Q: The target is Immunity protein 35 of a polymorphic toxin system, from Spongiactinospora, possibly a single domain of it: MSARHVEGTEATMITDAEIHLEKLATELELRGFAVRLRVKEGWSPSLSVTNPKAPVLAEHILVMADAEGQVAFYFPWPMRIAPVTELITAADSVERVLAETGRPPRAVPAAH

The starting binder is a nanobody, with numbering sequential along each chain: EVQLVESGGGLVQAGGSLRLSCVASGITISDNLLAWYRQPPGNERDWVATIVGDETFYADSVKGRFTVSRDNAKNTLYLQMNSLEPEDTATYYCWDFQNNIWGQGTLVTVSS

The predicted pose of the binder on its target:
């Protein structure tokens, strides 16, 4: 019995990223944010999120794998938000960043 | 091995322009997330800009003045800095997300 799954590794990652961003977009839209999912052939998908009550408060969200292979949501300054499997945690974090007050400072990646 | 080497820093008058380069080896930059950071004297390293694919993202403090781009033939990332202000004085670093590798930095000094 083979333990390997070999189908569509590259295509599966792109499709998986889009699916995760769609789920996050749905949750953020339910919370009242304006969202736009951007999908373009040959590019990583991204999610644009705007606070309609304060439109200058806007961010983009990416899906990236870290060096250990864990897939998570990221802001493009690349701050890790939450694993893609923790949708509510991710949405809570995005909501805090896009709040009219209390916006957290951006983190800096550690050097190796 | 992956290496990033910044250059193009120097002394420039306020209002001036400067173009930084980051030459990459060991990776093909067209598919990577790359970012520019800067560290003002005596301060923490701050995010400046990110490029992933053809998408670009900027910190609010540099938006409209700085442009990140790449030349795939030269495997080089650029940061065009216009309308420079004394507050832009910093050591500028390029950073590769996938490998968590920093360059050595290039010093930019903006005099009033």
């Amino acid at each position: 019995m083979s333990a390997r799954h070999v189908e569509g590794t590259e295509a599966t990652m792109i499709t998986d990223a889009e699916i995760h961003l769609e789920k996050l977009a749905t949750e953020l839209e339910l919370r009242g944010f304006a969202v736009r999912l951007r999908v373009k052939e040959g590019w990583s998908p991204s999610l644009s999120v705007t606070n309609p009550k304060a439109p200058v408060l806007a961010e983009h969200i990416l899906v990236m794998a870290d060096a250990e292979g864990q897939v998570a949501f990221y802001f493009p300054w690349p701050m890790r938000i939450a694993p893609v499997t923790e949708l509510i945690t991710a949405a809570d974090s995005v909501e805090r960043v896009l709040a009219e007050t209390g916006r957290p400072p951006r983190a800096v990646p550690a050097a190796h | 091995e992956v290496q990033l080497v910044e250059s193009g820093g120097g002394l420039v008058q306020a209002g001036g322009s400067l173009r930084l380069s980051c030459v990459a080896s060991g990776i093909t930059i067209s598919d990577n997330l790359l970012a520019w950071y800067r560290q003002p004297p005596g301060n923490e390293r701050d995010w400046v800009a990110t490029i992933v694919g053809d998408e670009t993202f900027y910190a609010d403090s540099v938006k409209g003045r700085f442009t990140v781009s790449r030349d795939n033939a030269k495997n080089t990332l650029y940061l065009q800095m216009n309308s420079l202000e004394p507050e832009d004085t910093a050591t500028y670093y390029c950073w590769d997300f996938q490998n968590n590798i920093w360059g050595q930095g290039t010093l930019v000094t903006v005099s009033s």

A: All structures and binding effects here are computed, not measured.

Q: Characterise the binding outcome of the binder mutations Leu33 to Gly, Asp54 to Ser and Phe97 to Glu.

A: Impaired binding is predicted, with no reliable pose. In the parent, CDR1 Leu33 rests on target Met64 and Pro78, CDR2 Asp54 on target Trp43, and CDR3 Phe97 on target Met64 and Tyr74. Removing one hydrophobic side chain and charging another probably suits this nonpolar patch poorly.

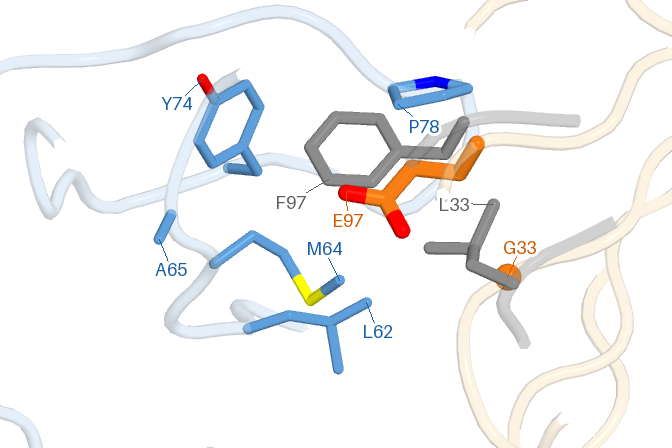
Phe97 to Glu and Leu33 to Gly near target Met64, Tyr74 and Pro78, overlaid on the parent's pose, with old side chains gray, new ones orange and target residues blue. In every panel, a dashed line is a polar contact in that particular model; the text goes by what most predictions agree on, which may be fewer bonds.

Q: Does the variant with Glu55 to Trp and Asn100 to Tyr hold the target more tightly?

A: Seemingly not; its predicted grip stays similar, so the parent stays. At CDR2 position 55, a salt bridge to target Arg38 gives way to a hydrogen bond with target Ser44's backbone. CDR3 position 100 trades its backbone bond to target Ala110 for one to His112. The pose shifts, and gains may offset losses.

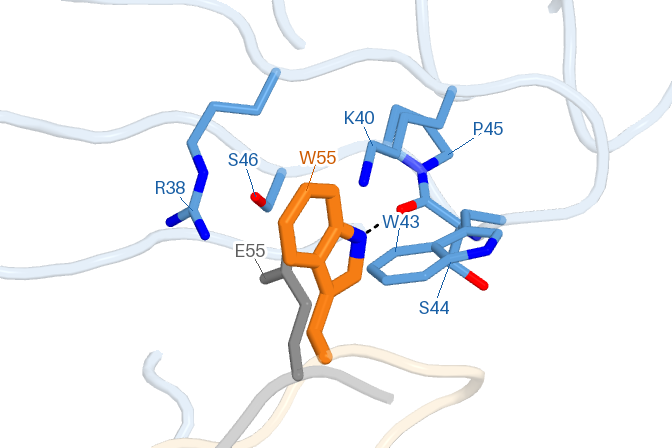
Glu55 to Trp beside target Arg38, Trp43 and Ser44.

Q: Is binding lower or higher after Thr50 to Arg and Phe57 to Pro?

A: Lower, as modelled, and the pose is uncertain. In CDR2, Thr50 hydrogen-bonds to target Pro76's backbone, while Phe57 lies against target His60 and Pro76. Arginine may be too long, and proline removes the aromatic ring.

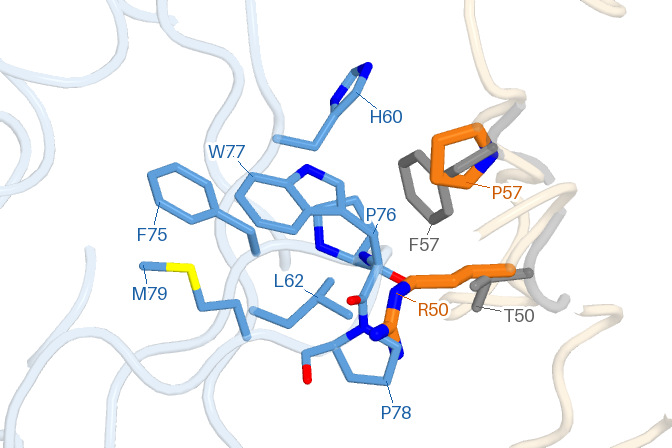
Thr50 to Arg and Phe57 to Pro near target His60 and Pro76, overlaid on the parent's pose.

Q: After Asp54 to Gly and Ile101 to Val, does the binder attach better?

A: Yes, it is predicted to attach better, and this becomes the parent. Gly54 only grazes target Trp43, where aspartate packed, and CDR3 position 101 makes no lasting contact either way. The contacts do not explain the gain.

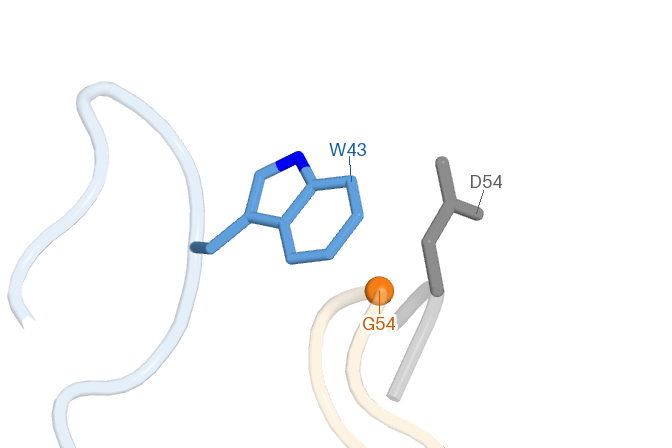
Asp54 to Gly beside target Trp43.

Q: Would Thr50 to Leu with Phe57 to Trp make a stronger or weaker candidate?

A: Much weaker, the prediction suggests, with no dependable pose. Leucine lacks the hydroxyl available for bonding to target Pro76, and tryptophan may crowd the space Phe57 fills against target His60, Leu62 and Pro76.

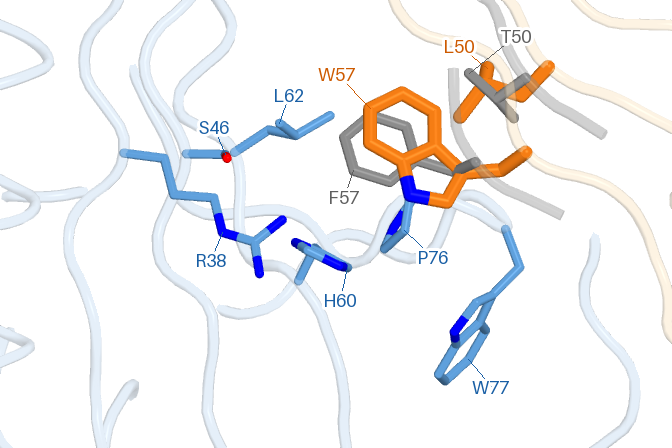
Phe57 to Trp and Thr50 to Leu near target His60, Leu62 and Pro76.

Q: Characterise the outcome of Leu33 to Phe and Gly53 to Asp.

A: Impaired binding is expected, and the binder cannot be placed with confidence. Phenylalanine may overfill Leu33's spot on target Met64 and Pro78. CDR2 Gly53 only brushes target Ser44, and aspartate's own effect there cannot be separated out.

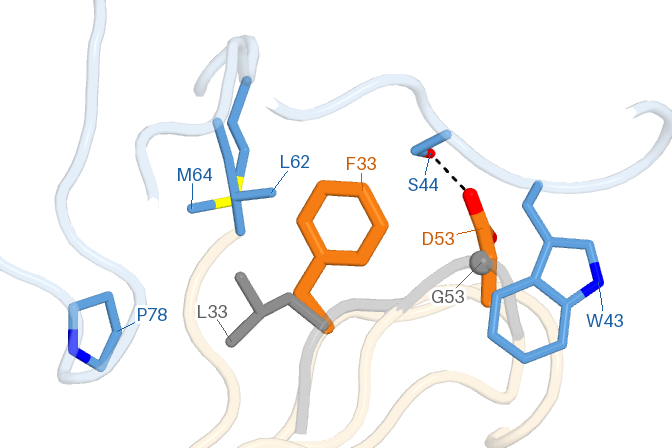
Leu33 to Phe and Gly53 to Asp near target Ser44, Met64 and Pro78.

Q: Does the variant with Val52 to Phe and Gly54 to Asp hold on more tightly?

A: Seemingly yes, by a large predicted margin, and it becomes the parent. In CDR2, Val52 touches only target Met64, whereas Phe52 also reaches target Ser44 and Leu62. The restored Asp54 packs on target Trp43 and now forms salt bridges with target Arg38 and Lys40. Binder Glu55 gains a hydrogen bond to target Ser46. Fuller packing and matched charges plausibly work together.

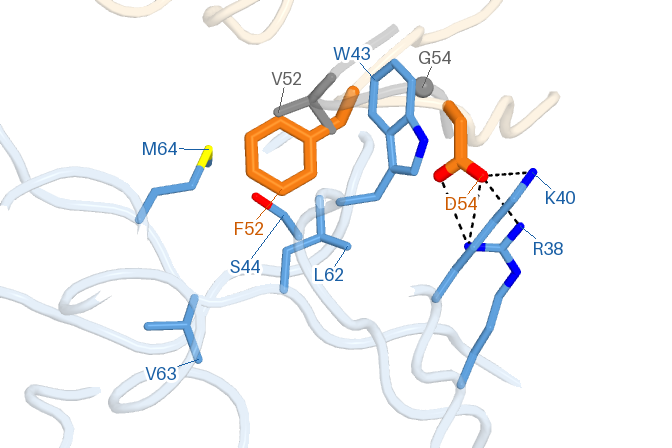
Val52 to Phe and Gly54 to Asp among target Arg38, Lys40, Trp43, Leu62 and Met64.

Q: Is binding lower or higher after Glu55 to Arg and Asn99 to Ser?

A: Far lower, as computed. Arg55 puts a positive charge beside target Arg38, Glu55's former partner, and binder Asp54 loses its salt bridges too. CDR3 position 99 has no steady contact before or after, so repulsion is the likelier cause.

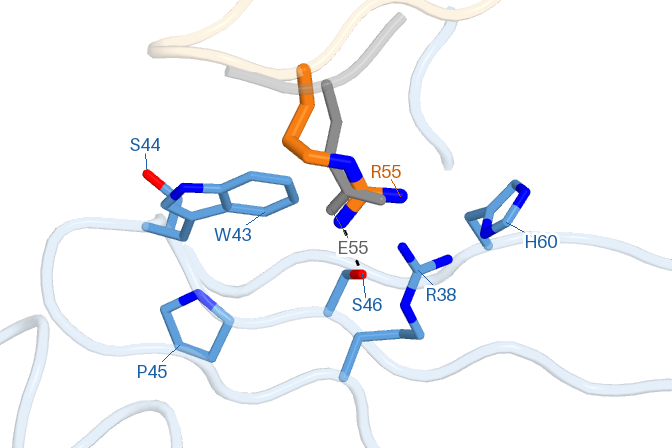
Glu55 to Arg beside target Arg38, Trp43 and Ser46.

Q: After Asp54 to Lys and Phe97 to Met, does the binder attach better?

A: No, it is predicted to attach far less well, without a trustworthy pose. Lysine would bring like charge toward target Arg38 and Lys40, and methionine lacks the flat ring Phe97 lays against target Met64, Tyr74 and Pro78.

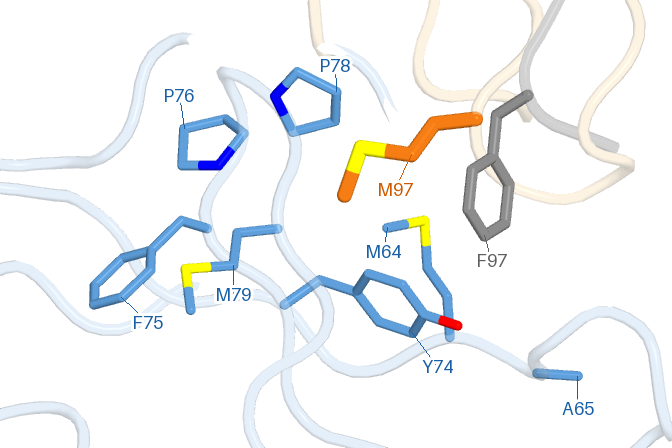
Phe97 to Met near target Met64, Tyr74 and Pro78.

Q: Would Gly53 to Asn with Asn99 to Tyr make a stronger or weaker candidate?

A: Much weaker, by prediction. Gly53 merely skims target Trp43, while Asn53 hydrogen-bonds to target Ser44, and binder position 99 still has no stable contact. These contacts leave the drop unexplained.

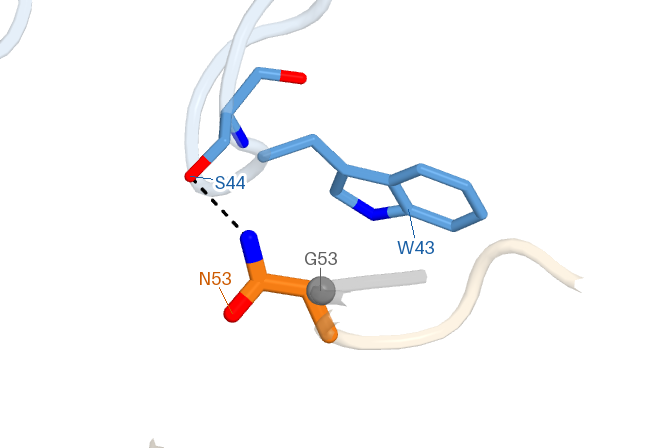
Gly53 to Asn beside target Trp43 and Ser44.

Q: Characterise the outcome of Asp54 to Ser and Phe97 to Tyr.

A: Severely impaired binding is predicted, with no clear pose. Serine cannot form salt bridges with target Arg38 and Lys40, and tyrosine brings a polar hydroxyl toward the largely nonpolar patch around target Met64. Either could be responsible.

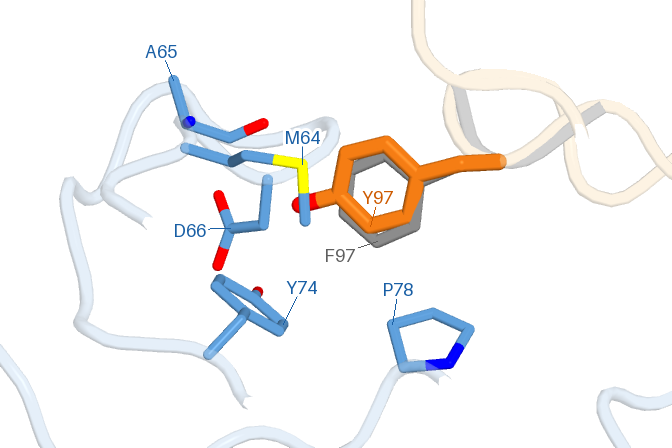
Phe97 to Tyr near target Met64, Tyr74 and Pro78, overlaid on the parent's pose.

Q: Does the variant with Asp31 to Asn and Thr50 to Val hold on more tightly?

A: Seemingly not; its modelled grip loosens greatly and the pose is unresolved. CDR1 Asp31 has no steady contact to lose. Valine matches threonine's shape but lacks its hydroxyl, which suggests the bond to target Pro76 matters.

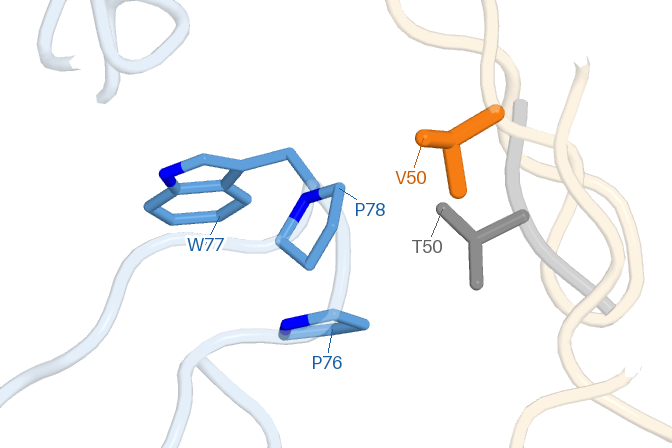
Thr50 to Val near target Pro76, Trp77 and Pro78.

Q: Is binding lower or higher after Gly53 to Arg and Asn100 to Asp?

A: Far lower, the prediction says, with no convincing pose. Gly53 lightly touches target Trp43, and Asn100 the target's Pro109 to Ala111. Arginine may be too bulky or repelled by the basic patch nearby, but such faint contacts settle little.

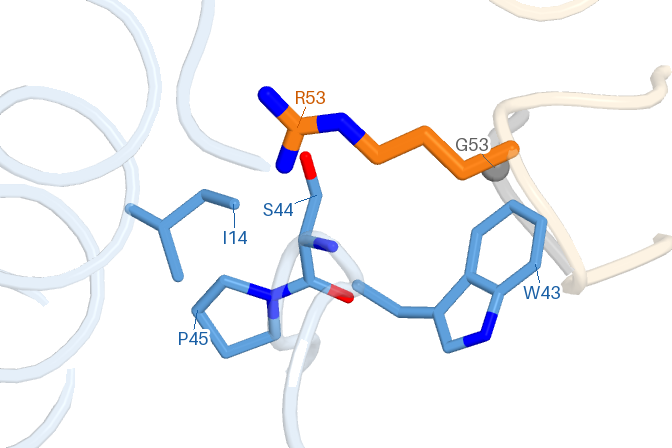
Gly53 to Arg near target Trp43 and Ser44, overlaid on the parent's pose.

Q: After Asp31 to Asn, Gly53 to Asp and Trp95 to Tyr, does the binder attach better?

A: Yes, it is expected to attach better, and it becomes the parent. Asp53 packs on target Trp43 and Ser44, hydrogen-bonding to Ser44's side chain and backbone. Asn31 grazes target Arg4 and Glu10. CDR3 Tyr95 keeps tryptophan's contacts with target Pro78 and Pro109, while framework Tyr37 gains packing on target Trp77, Val108 and Pro109, perhaps given room by the smaller ring. No single mutation can take the credit, but Asp53 is evidently tolerated here, unlike in its earlier pairing with Phe33.

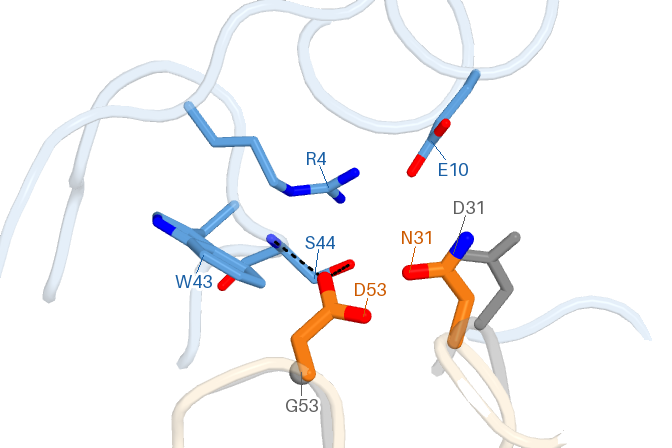
Gly53 to Asp and Asp31 to Asn near target Arg4, Glu10, Trp43 and Ser44.

Q: Would Thr50 to Lys with Phe97 to Ile make a stronger or weaker candidate?

A: Much weaker, as modelled, with no settled pose. Lysine is a long, charged substitute for the small threonine bonded to target Pro76, and branched isoleucine probably covers target Met64, Tyr74 and Pro78 less well than a ring.

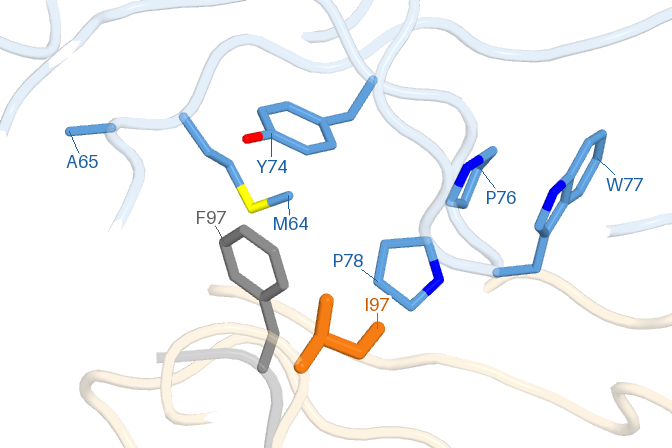
Phe97 to Ile near target Met64, Tyr74 and Pro78, overlaid on the parent's pose.

Q: Characterise the outcome of Phe52 to Leu, Tyr95 to Leu and Asn100 to Tyr.

A: Greatly impaired binding is predicted. Leu52 keeps target Leu62 but loses Ser44 and Met64, and Leu95 scarcely reaches target Pro78. Binder position 100 leaves target His112 and only brushes Ala65 to Asp66 and Ala67. Leucine appears too small to replace these rings.

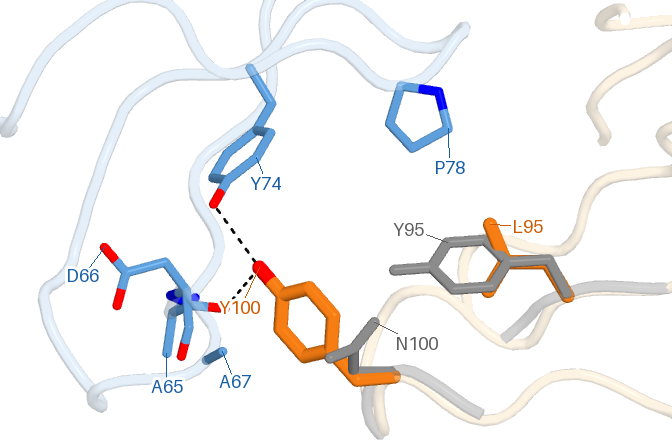
Asn100 to Tyr and Tyr95 to Leu near target Ala65, Asp66, Ala67 and Pro78, with the parent overlaid on the variant's pose.

Q: Does the variant with Asn31 to Gln and Asp54 to Arg hold on more tightly?

A: Seemingly not; its computed grip loosens sharply. Arg54 keeps target Trp43 but loses Met1 and the salt bridge to Arg38, and Gln31 loses asparagine's faint contacts. Binder Asp53 and Glu55 shed contacts too, suggesting that the reversed charge unsettles the loop.

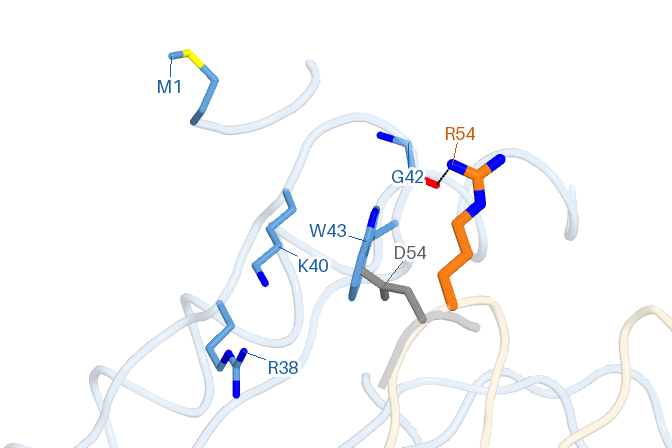
Asp54 to Arg near target Met1, Arg38, Lys40 and Trp43.

Q: Is binding lower or higher after Asp54 to Glu, Gln98 to Tyr and Asn99 to Tyr?

A: Far lower, by prediction, and the pose is doubtful. Glutamate keeps the charge facing target Arg38 but is longer. In CDR3, Gln98 and Asn99 only skim target Met64 and His112 respectively. Either the extra length or the bulky rings might interfere.

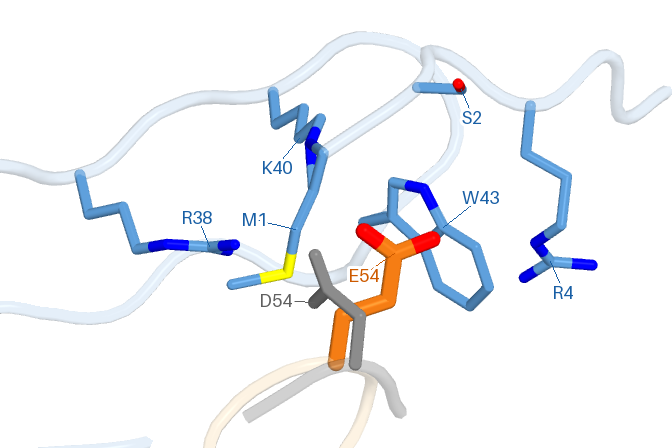
Asp54 to Glu near target Arg38, Lys40 and Trp43, overlaid on the parent's pose.

Q: After Phe52 to Arg and Asp53 to Gly, does the binder attach better?

A: No, it is predicted to attach far less well, with no credible pose. Arginine would put a charge against nonpolar target Leu62 and Met64, and glycine has no side chain to bond with target Ser44.

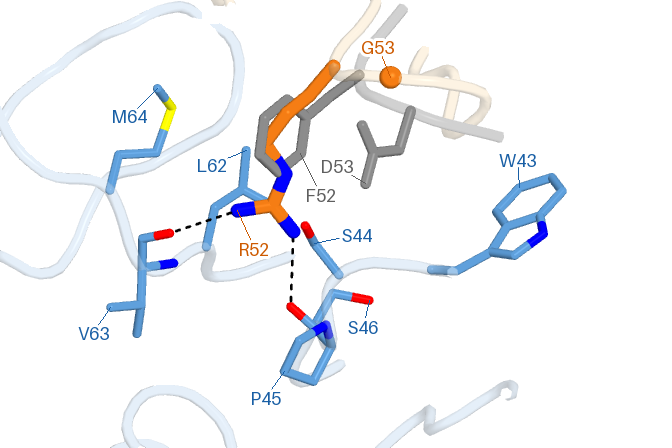
Phe52 to Arg and Asp53 to Gly near target Trp43, Ser44, Leu62 and Met64.

Q: Which design comes out best overall?

A: The current parent, which carries Asp31 to Asn, Val52 to Phe, Gly53 to Asp, Trp95 to Tyr and Ile101 to Val, with Asp54 restored. It is predicted to bind far better than the start, with a confidently modelled interface.

Its sequence is: EVQLVESGGGLVQAGGSLRLSCVASGITISNNLLAWYRQPPGNERDWVATIFDDETFYADSVKGRFTVSRDNAKNTLYLQMNSLEPEDTATYYCYDFQNNVWGQGTLVTVSS

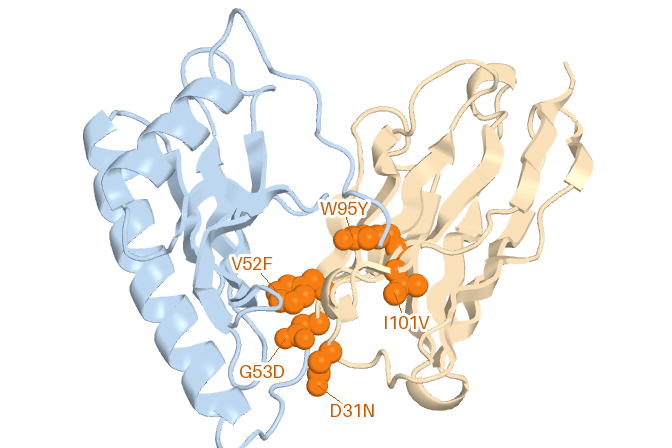
The whole final complex, with the target pale blue, the binder pale orange and side chains differing from the start as orange spheres.

Q: What does this target want from a binder?

A: The predictions favor hydrophobic cover across target Leu62, Met64, Tyr74 and Pro78, supplied by binder Leu33, Phe52, Phe57, Tyr95 and Phe97, and a small hydroxyl-bearing Thr50 at target Pro76's backbone. They favor an acidic CDR2, with Asp53 bonded to target Ser44 and Asp54 and Glu55 facing target Arg38. Framework Tyr37, Arg45, Trp47 and Trp102, never varied, together cover target Trp77 and the C-terminal tail.

Since mutations always come in combination, individual preferences remain inferences. The predictions argue against positive charge at binder positions 52 to 55, replacing Thr50, Phe57 or Phe97, resizing Leu33, and shrinking the rings at 52 and 95 to leucine.